# Substitutions in an antibody Fv directed at a DUF1798 domain-containing protein

The antibody Fv covers a surface of helices and adjoining loops on the target, a DUF1798 domain-containing protein. Aromatic and aliphatic side chains lie there alongside charged and polar ones. All structures and binding effects below are predictions from modelled interfaces, not measurements.

Target sequence: MKNEALIQSSEKLMQYNNEANVKKRELTEYDFYKDMKPFVDMVDEELKKWKELAYKWIKEEKPKYIHVQQIDQVYDNLQTNVLQCFVNKGKGKRFFETHQAISYTLQNIVEQCK

Starting Fv: VH: QVQLQESGPGLVKPSETLSLTCTVSGFKVEFNFLHWVRQAPGKGLEWLGVIWNAEYAVYNTPFTSRLTISVDTSKNQFSLKLSSVTAADTAVYYCARDSVINSDHWGQGTLVTVSS VL: EIVLTQSPDFQSVTPKEKVTITCRASQSVSNGLHWYQQKPDQSPKLLIKHANTLESGIPSRFSGSGSGTDFTLTINSLEAEDAATYYCQQEYSSPPTFGQGTKLEIK

Backbone model:
Amino acid sequence: MKNEALIQSSEKLMQYNNEANVKKRELTEYDFYKDMKPFVDMVDEELKKWKELAYKWIKEEKPKYIHVQQIDQVYDNLQTNVLQCFVNKGKGKRFFETHQAISYTLQNIVEQCK
Amino acid sequence: QVQLQESGPGLVKPSETLSLTCTVSGFKVEFNFLHWVRQAPGKGLEWLGVIWNAEYAVYNTPFTSRLTISVDTSKNQFSLKLSSVTAADTAVYYCARDSVINSDHWGQGTLVTVSS
Amino acid sequence: EIVLTQSPDFQSVTPKEKVTITCRASQSVSNGLHWYQQKPDQSPKLLIKHANTLESGIPSRFSGSGSGTDFTLTINSLEAEDAATYYCQQEYSSPPTFGQGTKLEIK
């Protein structure tokens, strides 16, 4: 498939965004080294890979409605939410709004790559 | 380019508070795991604690009553305060970023001597 | 807390020889073990992460192996610049801990 790597990476980030949303809503206490750091590390690794793929895609295929600024916003916002999902459980309207915005942009990228 | 640099007094009197600052560039302090580690002269490395999201810290158990790690996001710095120091706290102190993706970055270290 | 025991404490080695340093954990750390090199008056430098992943920019003569409790750092053809103290570190469980160090010197 055309752009298969970017599609797969974007879908993986959508999964992580949903995992963060679940963690935010749960009352479970998390350990820093057993729970939190592994999740943050895993998401950060995929975010770096995704950003490079997305920048290359924009440069080479020049999609009409996706710009570098939206890539940067997903990168920064998911990085923030992945940290935030371990604190202030079940609270923070901004967290949930950011979660929805990340999902929307990632879904649009996947659709435009097909 | 990622860089970390420790700063603070090299000499602290017993019973006083050791205070160090790590100034960073190439990344934002609020988006990283930030560590303090120390090494007594001729000895091995000892982890002191980590801070993330600018305010959430975990400390090594022996230090929980004496150690505070804090962040100043406006200056892109994080700091260590260790109260009630003794000669056993004499060490080279390192700040470090636990970079998930590609590399682990350490400051150069600063020697703090606890002496009258 | 998880204790890491390195062996040997000290080794005097000839250039181009193969060097092996071991690290044994007091309980399983899965693959959450890292290796650092520290030269005199310098900060530690990450060589190997997650037991066997070579850090970017580290020469390929360095390799790591093991999982669980028994880990090995290997230098396949020692260079003079490899004279340093080597530490293993676990990040599997809080608090992260370091081995006591292995000092390598050149004969």

Numbering is sequential along each chain, and residues without a chain label belong to the target. Initially, the heavy chain covers Phe32, Met36, Val40, Leu83 and Val87, while both chains meet Tyr33 and Lys37. Each step modifies the working design, the best so far, and is compared with it.

## Step 1

Heavy-chain F33D replaces a CDR-H1 ring lying against Phe32, Met36, Lys37, Val40 and Leu83, and heavy-chain Y56L replaces a CDR-H2 contact with Val87. Our model estimates that the pair diminishes binding.

No reliable pose emerges, but placing a carboxylate among largely nonpolar residues is plausibly costly. Neither substitution is kept.

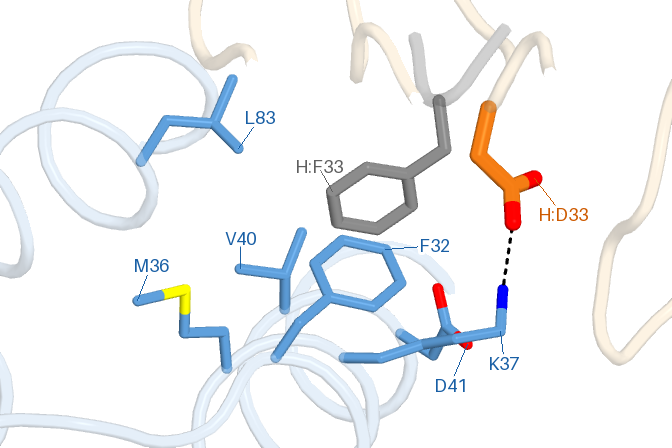
Heavy-chain F33D (old side chain gray, new orange) with target Phe32, Met36, Lys37, Val40 and Leu83 (blue). In every panel, a dashed line is a polar contact in that particular model; only those that persist from model to model count as bonds in the text.

## Step 2

Heavy-chain W52K removes CDR-H2 packing against Phe32 and Met36, while heavy-chain D98S removes a CDR-H3 salt bridge to Lys37. The variant is predicted to roughly preserve affinity and is not adopted.

The pose shifts, and heavy-chain Lys52 pairs with Asp44 and touches Leu83. This gain may offset the loss of both chains' salt bridges to Lys37.

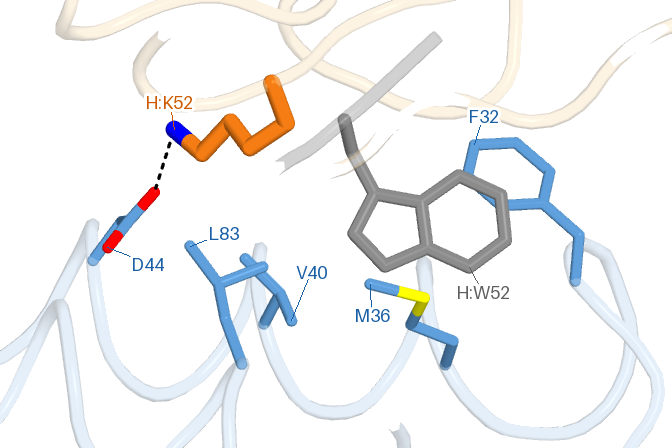
Heavy-chain W52K with target Phe32, Met36, Asp44 and Leu83.

## Step 3

Light-chain Y92M and S94P alter CDR-L3, where the tyrosine grazes Tyr33 and Lys34 and the serine rests on Tyr33. Once they are introduced, the modelled interaction weakens, and both are dropped.

The pose is too uncertain for contacts to explain this, though proline may restrict the loop unfavorably.

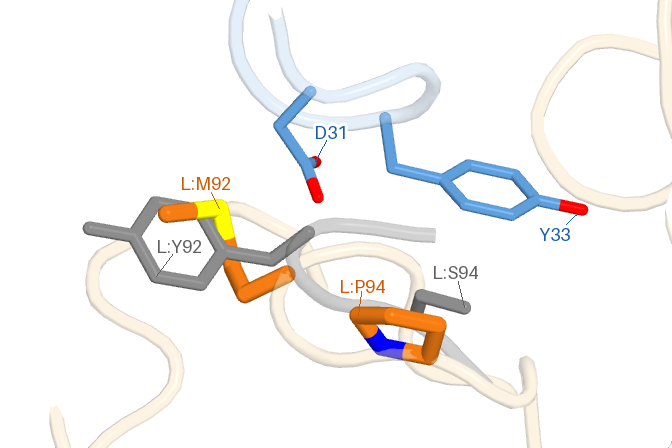
Light-chain S94P and Y92M with target Asp31 and Tyr33.

## Step 4

The heavy chain receives W52R, Y56V, V58F and S103F. The outgoing tryptophan contacts Phe32 and Met36, the tyrosine contacts Val87, the valine brushes Phe32, and the serine has no stable partner. Predicted binding improves, and this becomes the working design.

In a shifted pose, heavy-chain Arg52 forms a salt bridge with Asp44, heavy-chain Val56 meets Met36 and Leu83, and heavy-chain Phe58 covers Tyr30, Phe32 and Met36. Heavy-chain Glu55 gains a hydrogen bond to Gln84, while heavy-chain Phe103 stays unengaged. The ring at heavy-chain position 58 may take over the tryptophan's packing, although no substitution is isolated.

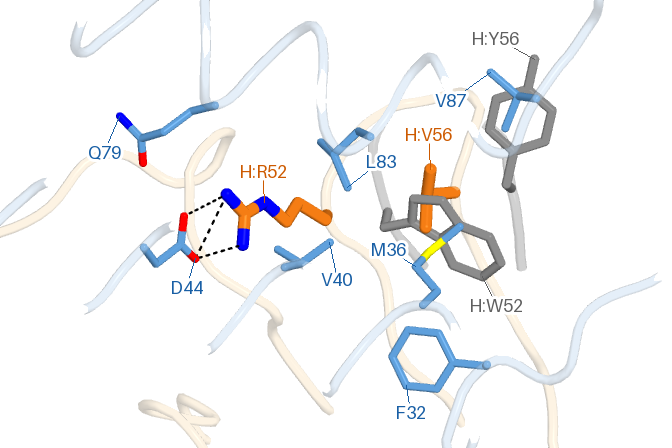
Heavy-chain W52R and Y56V with target Phe32, Met36, Asp44, Leu83 and Val87.

## Step 5

Heavy-chain F33Y adds a hydroxyl to the ring contacting Phe32, Met36, Lys37 and Val40, and heavy-chain S99D replaces a serine without lasting contacts. Predicted binding seems weaker than for the working design, which stands.

Heavy-chain Tyr33 hydrogen-bonds to Asp41 but leaves Met36 and Val40, while heavy-chain Asp99 makes a backbone hydrogen bond with Lys37. The polar gains apparently fail to repay the lost packing.

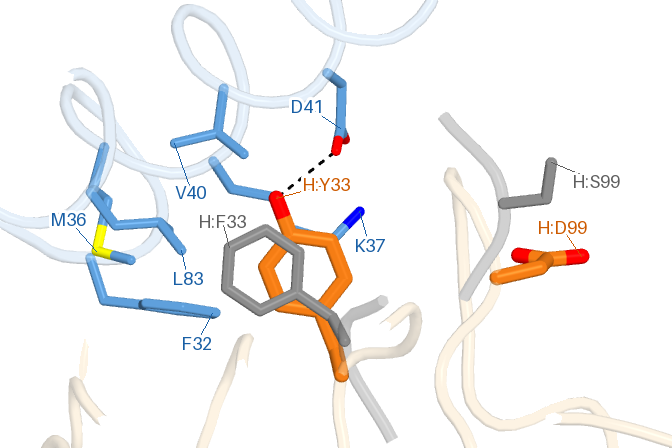
Heavy-chain F33Y and S99D with target Met36, Lys37, Val40 and Asp41.

## Step 6

Heavy-chain F31I, F33Y, H35Y and R52S change, respectively, contacts with Asp76 and Gln79, packing around Phe32, a faint touch on Tyr33, and the Asp44 salt bridge. The model estimates that they greatly diminish binding, and none is retained.

The variant cannot be placed with confidence. Serine cannot replace arginine's charge or reach, which may contribute.

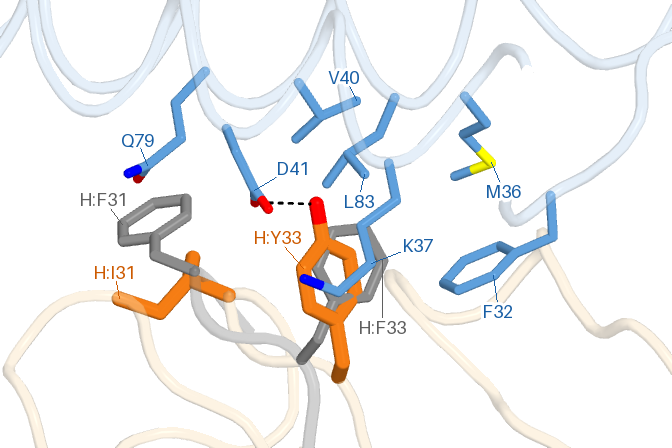
Heavy-chain F33Y and F31I with target Phe32, Met36, Val40 and Gln79.

## Step 7

Heavy-chain S99G and I101A trim CDR-H3, where the serine has no consistent partner and the isoleucine skims Lys37 and Asp41. The variant is predicted to be affinity-enhancing and becomes the working design.

Both new residues only graze Lys37 and Asp41, so their contacts explain little. Smaller side chains may let the interface settle, consistent with a new hydrogen bond from light-chain Glu91 to Tyr33.

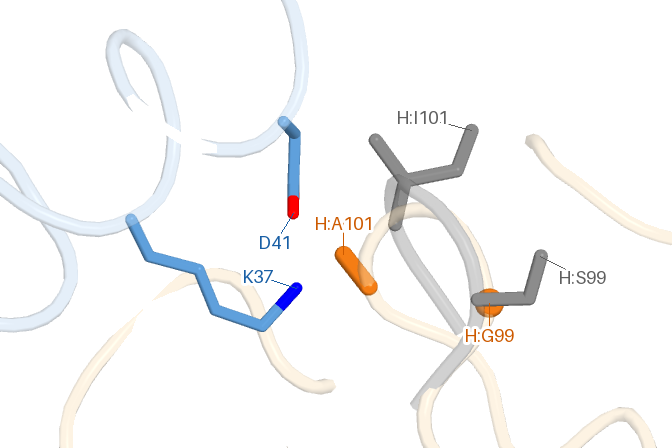
Heavy-chain I101A and S99G with target Lys37 and Asp41.

## Step 8

Heavy-chain F58W enlarges a ring now resting on Phe32, and light-chain S93F replaces a marginal contact with Tyr33. With both introduced, the computed interaction weakens, so they are discarded.

The tryptophan adds Met36 and the phenylalanine reaches Lys34, but Tyr33 loses a hydrogen bond and some packing from the light chain. The added bulk may disturb the fit there.

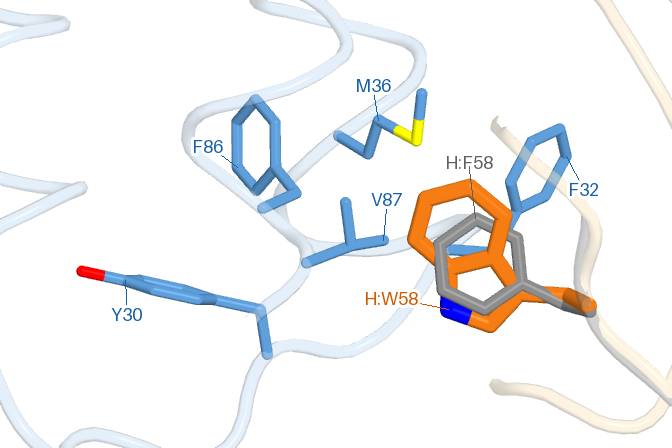
Heavy-chain F58W, with the old binder overlaid on the new pose, beside target Tyr30, Phe32 and Met36.

## Step 9

Heavy-chain V100T changes a residue just touching Asp41, and light-chain E91V removes a glutamate that packs against and hydrogen-bonds to Tyr33. For this pair, predicted binding improves, and both are carried forward.

Light-chain Val91 keeps the Tyr33 packing, while heavy-chain Thr100 only brushes Lys37. The heavy chain also gains contacts with Phe32, Met36 and Val87. Valine may avoid the cost of stripping water from a carboxylate, though the threonine could also contribute.

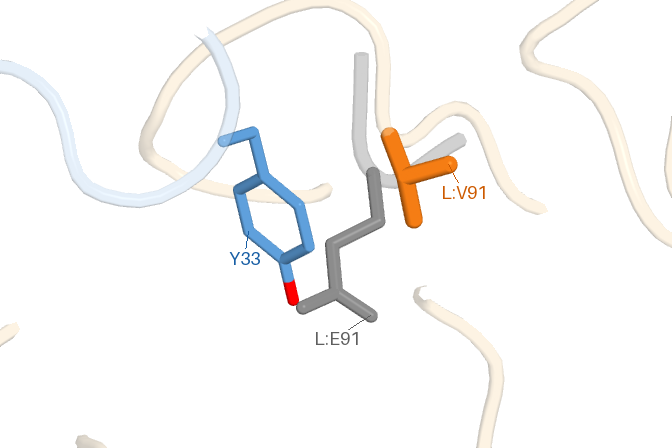
Light-chain E91V beside target Tyr33, with the old binder overlaid on the new pose.

## Step 10

Heavy-chain F33Y alters the ring spanning Phe32, Met36, Lys37, Val40 and Leu83, and heavy-chain E55D shortens the hydrogen-bond partner of Gln84. Modelled binding strength appears lower than for the working design, which is retained.

The tyrosine trades Met36, Val40 and Leu83 for Asp41, the aspartate scarcely reaches Gln84, and heavy-chain Asp98 loses its salt bridge. Either substitution could be responsible.

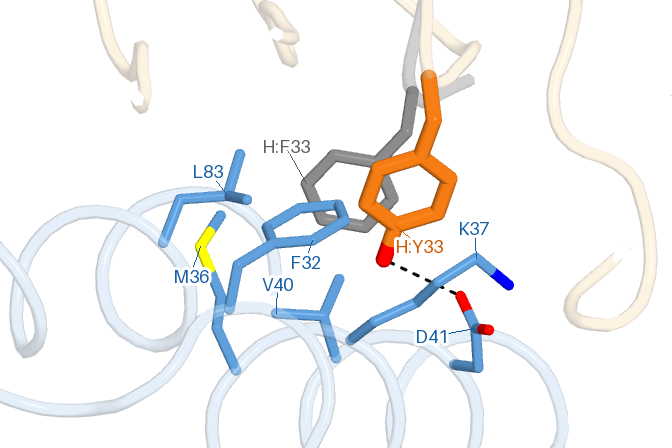
Heavy-chain F33Y with target Met36, Val40, Asp41 and Leu83.

## Step 11

Heavy-chain F33Y and D98S change the same ring and the aspartate paired with Lys37. Our model estimates sharply diminished binding, and the pair is rejected.

The tyrosine bonds to Asp41 and keeps Val40 but loses Met36 and Leu83, while the serine hardly meets Lys37. Since D98S is tolerated alongside W52K in step 2, any cost it carries probably depends on context.

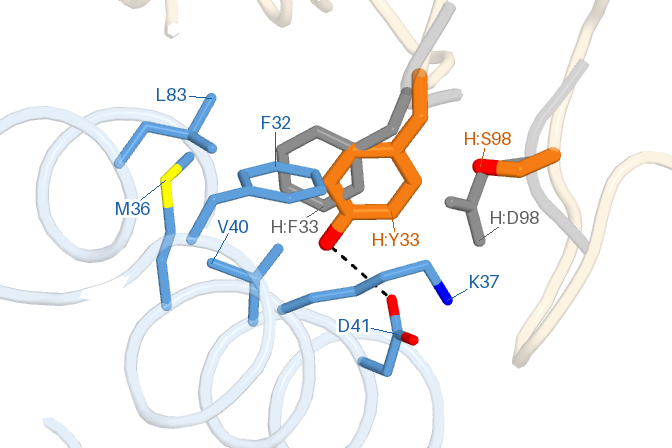
Heavy-chain F33Y and D98S with target Met36, Lys37, Val40 and Asp41.

## Step 12

Heavy-chain E55D shortens the side chain bonded to Gln84, and light-chain V91E restores glutamate where valine meets Tyr33. The variant is predicted to be strongly affinity-lowering and is set aside.

Light-chain Glu91 forms a salt bridge with Lys37, yet the Gln84 hydrogen bond and the packing gained in step 9 disappear. Those losses seem to outweigh the extra charge pair.

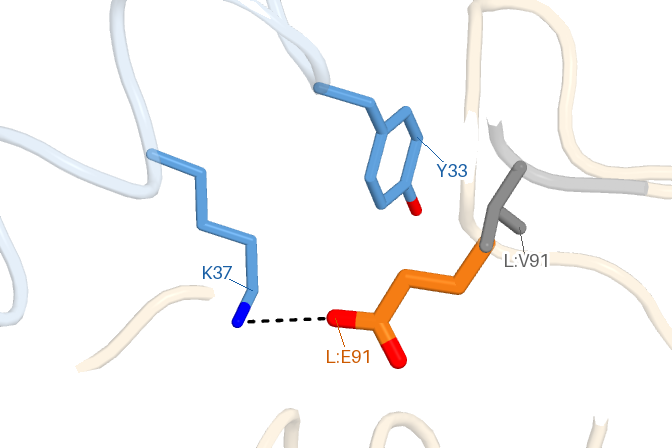
Light-chain V91E with target Tyr33 and Lys37.

## Step 13

Heavy-chain F31H, F33M and V56L accompany light-chain Y92I. The old residues contact, respectively, Gln79; the patch around Val40; Met36, Leu83 and Val87; and Lys34. Once these substitutions are made, the predicted interaction weakens greatly, and none is kept.

Heavy-chain His31 disengages, heavy-chain Met33 misses Met36, Val40 and Leu83, heavy-chain Leu56 loses Met36, and light-chain Ile92 makes only glancing contacts. Heavy-chain Arg52 also approaches Lys37, so repulsion may compound the thinner packing.

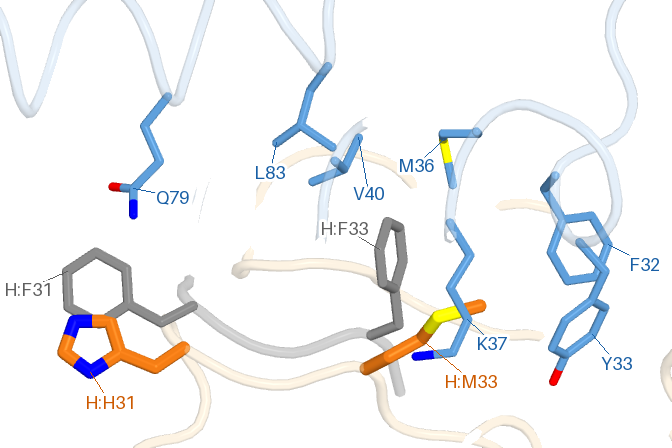
Heavy-chain F33M and F31H with target Phe32, Met36, Val40, Gln79 and Leu83.

## Step 14

Heavy-chain F33Y, R52K, T100V and A101V alter the ring on the nonpolar patch, the partner of Asp44, a slight Lys37 contact and packing on Tyr33, respectively. Computed binding suffers badly, leaving the working design unchanged.

Heavy-chain Lys52 preserves the Asp44 salt bridge, and heavy-chain Val100 remains peripheral. However, the tyrosine again turns to Asp41, heavy-chain Val101 leaves Tyr33, and the Lys37 salt bridge breaks. These losses are the likelier causes.

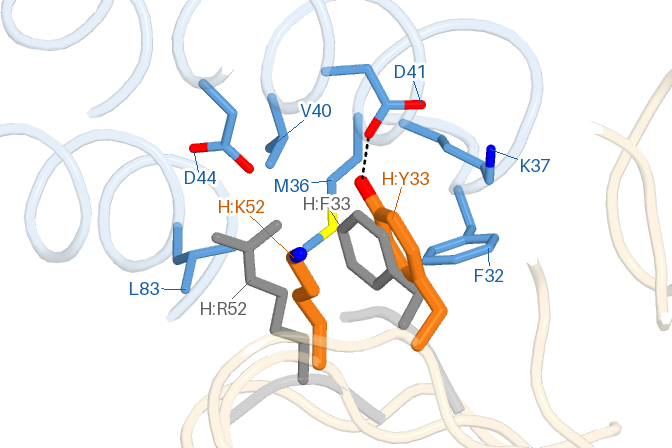
Heavy-chain F33Y and R52K with target Met36, Lys37, Asp41, Asp44 and Leu83.

## Step 15

Heavy-chain F33Y, at the nonpolar patch, is paired with light-chain N52S, at a CDR-L2 position without steady contacts. Predicted binding seems weaker than for the working design, so neither is adopted.

Light-chain Ser52 remains unengaged, making the tyrosine the probable cause. It exchanges Met36, Val40 and Leu83 for Asp41, and the Lys37 salt bridge is lost. Its hydroxyl plausibly draws the ring toward a polar partner.

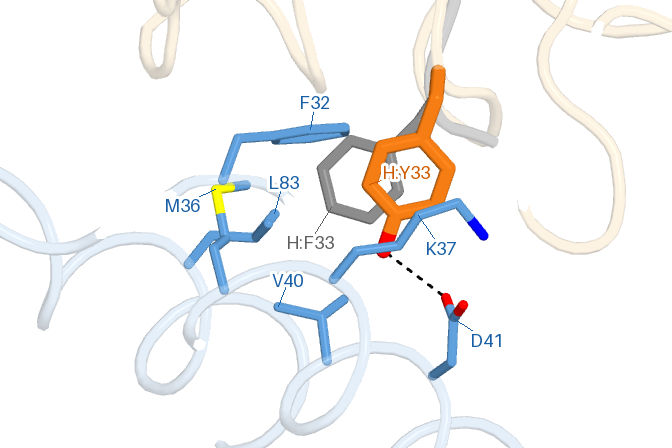
Heavy-chain F33Y with target Met36, Lys37, Val40, Asp41 and Leu83.

## Final design and target preferences

The best design comes from step 9 and is predicted to bind far better than the start. It carries heavy-chain W52R, Y56V, V58F, S99G, V100T, I101A and S103F, plus light-chain E91V.

Final Fv: VH: QVQLQESGPGLVKPSETLSLTCTVSGFKVEFNFLHWVRQAPGKGLEWLGVIRNAEVAFYNTPFTSRLTISVDTSKNQFSLKLSSVTAADTAVYYCARDGTANFDHWGQGTLVTVSS VL: EIVLTQSPDFQSVTPKEKVTITCRASQSVSNGLHWYQQKPDQSPKLLIKHANTLESGIPSRFSGSGSGTDFTLTINSLEAEDAATYYCQQVYSSPPTFGQGTKLEIK

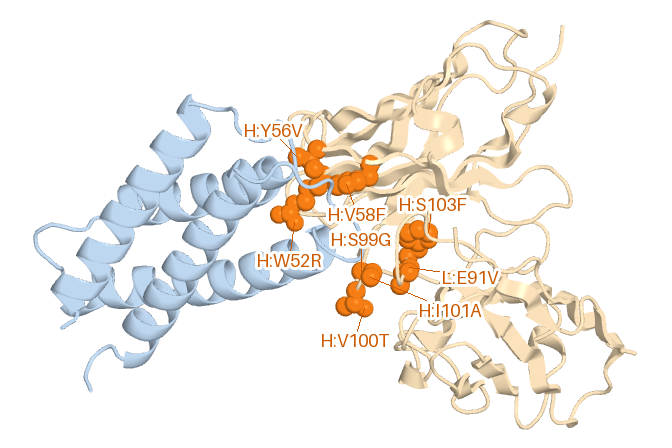
The final complex, with the target pale blue, the binder pale orange and side chains that differ from the start as orange spheres.

The predictions favor nonpolar coverage of Phe32, Met36, Val40, Leu83 and Val87, supplied by phenylalanines at heavy-chain positions 33 and 58 and a compact valine at 56. Around this core, they favor matched polar partners: heavy-chain Arg52 for Asp44, heavy-chain Asp98 for Lys37, and heavy-chain Glu55, long enough to reach Gln84. Near Tyr33 and Lys37, the preferred designs have small, uncharged residues, namely heavy-chain Gly99, heavy-chain Ala101 and light-chain Val91. Light-chain positions 92 to 94 retain their tyrosine and serines, which engage Lys34 and Asp31.

Because substitutions come in groups, these individual preferences remain inferences. The most consistent is to avoid replacing heavy-chain Phe33, as every variant with aspartate, methionine or tyrosine there is predicted to bind less well. The predictions also disfavor adding bulk, hydrogen bonds or salt bridges when the packing they displace goes unreplaced.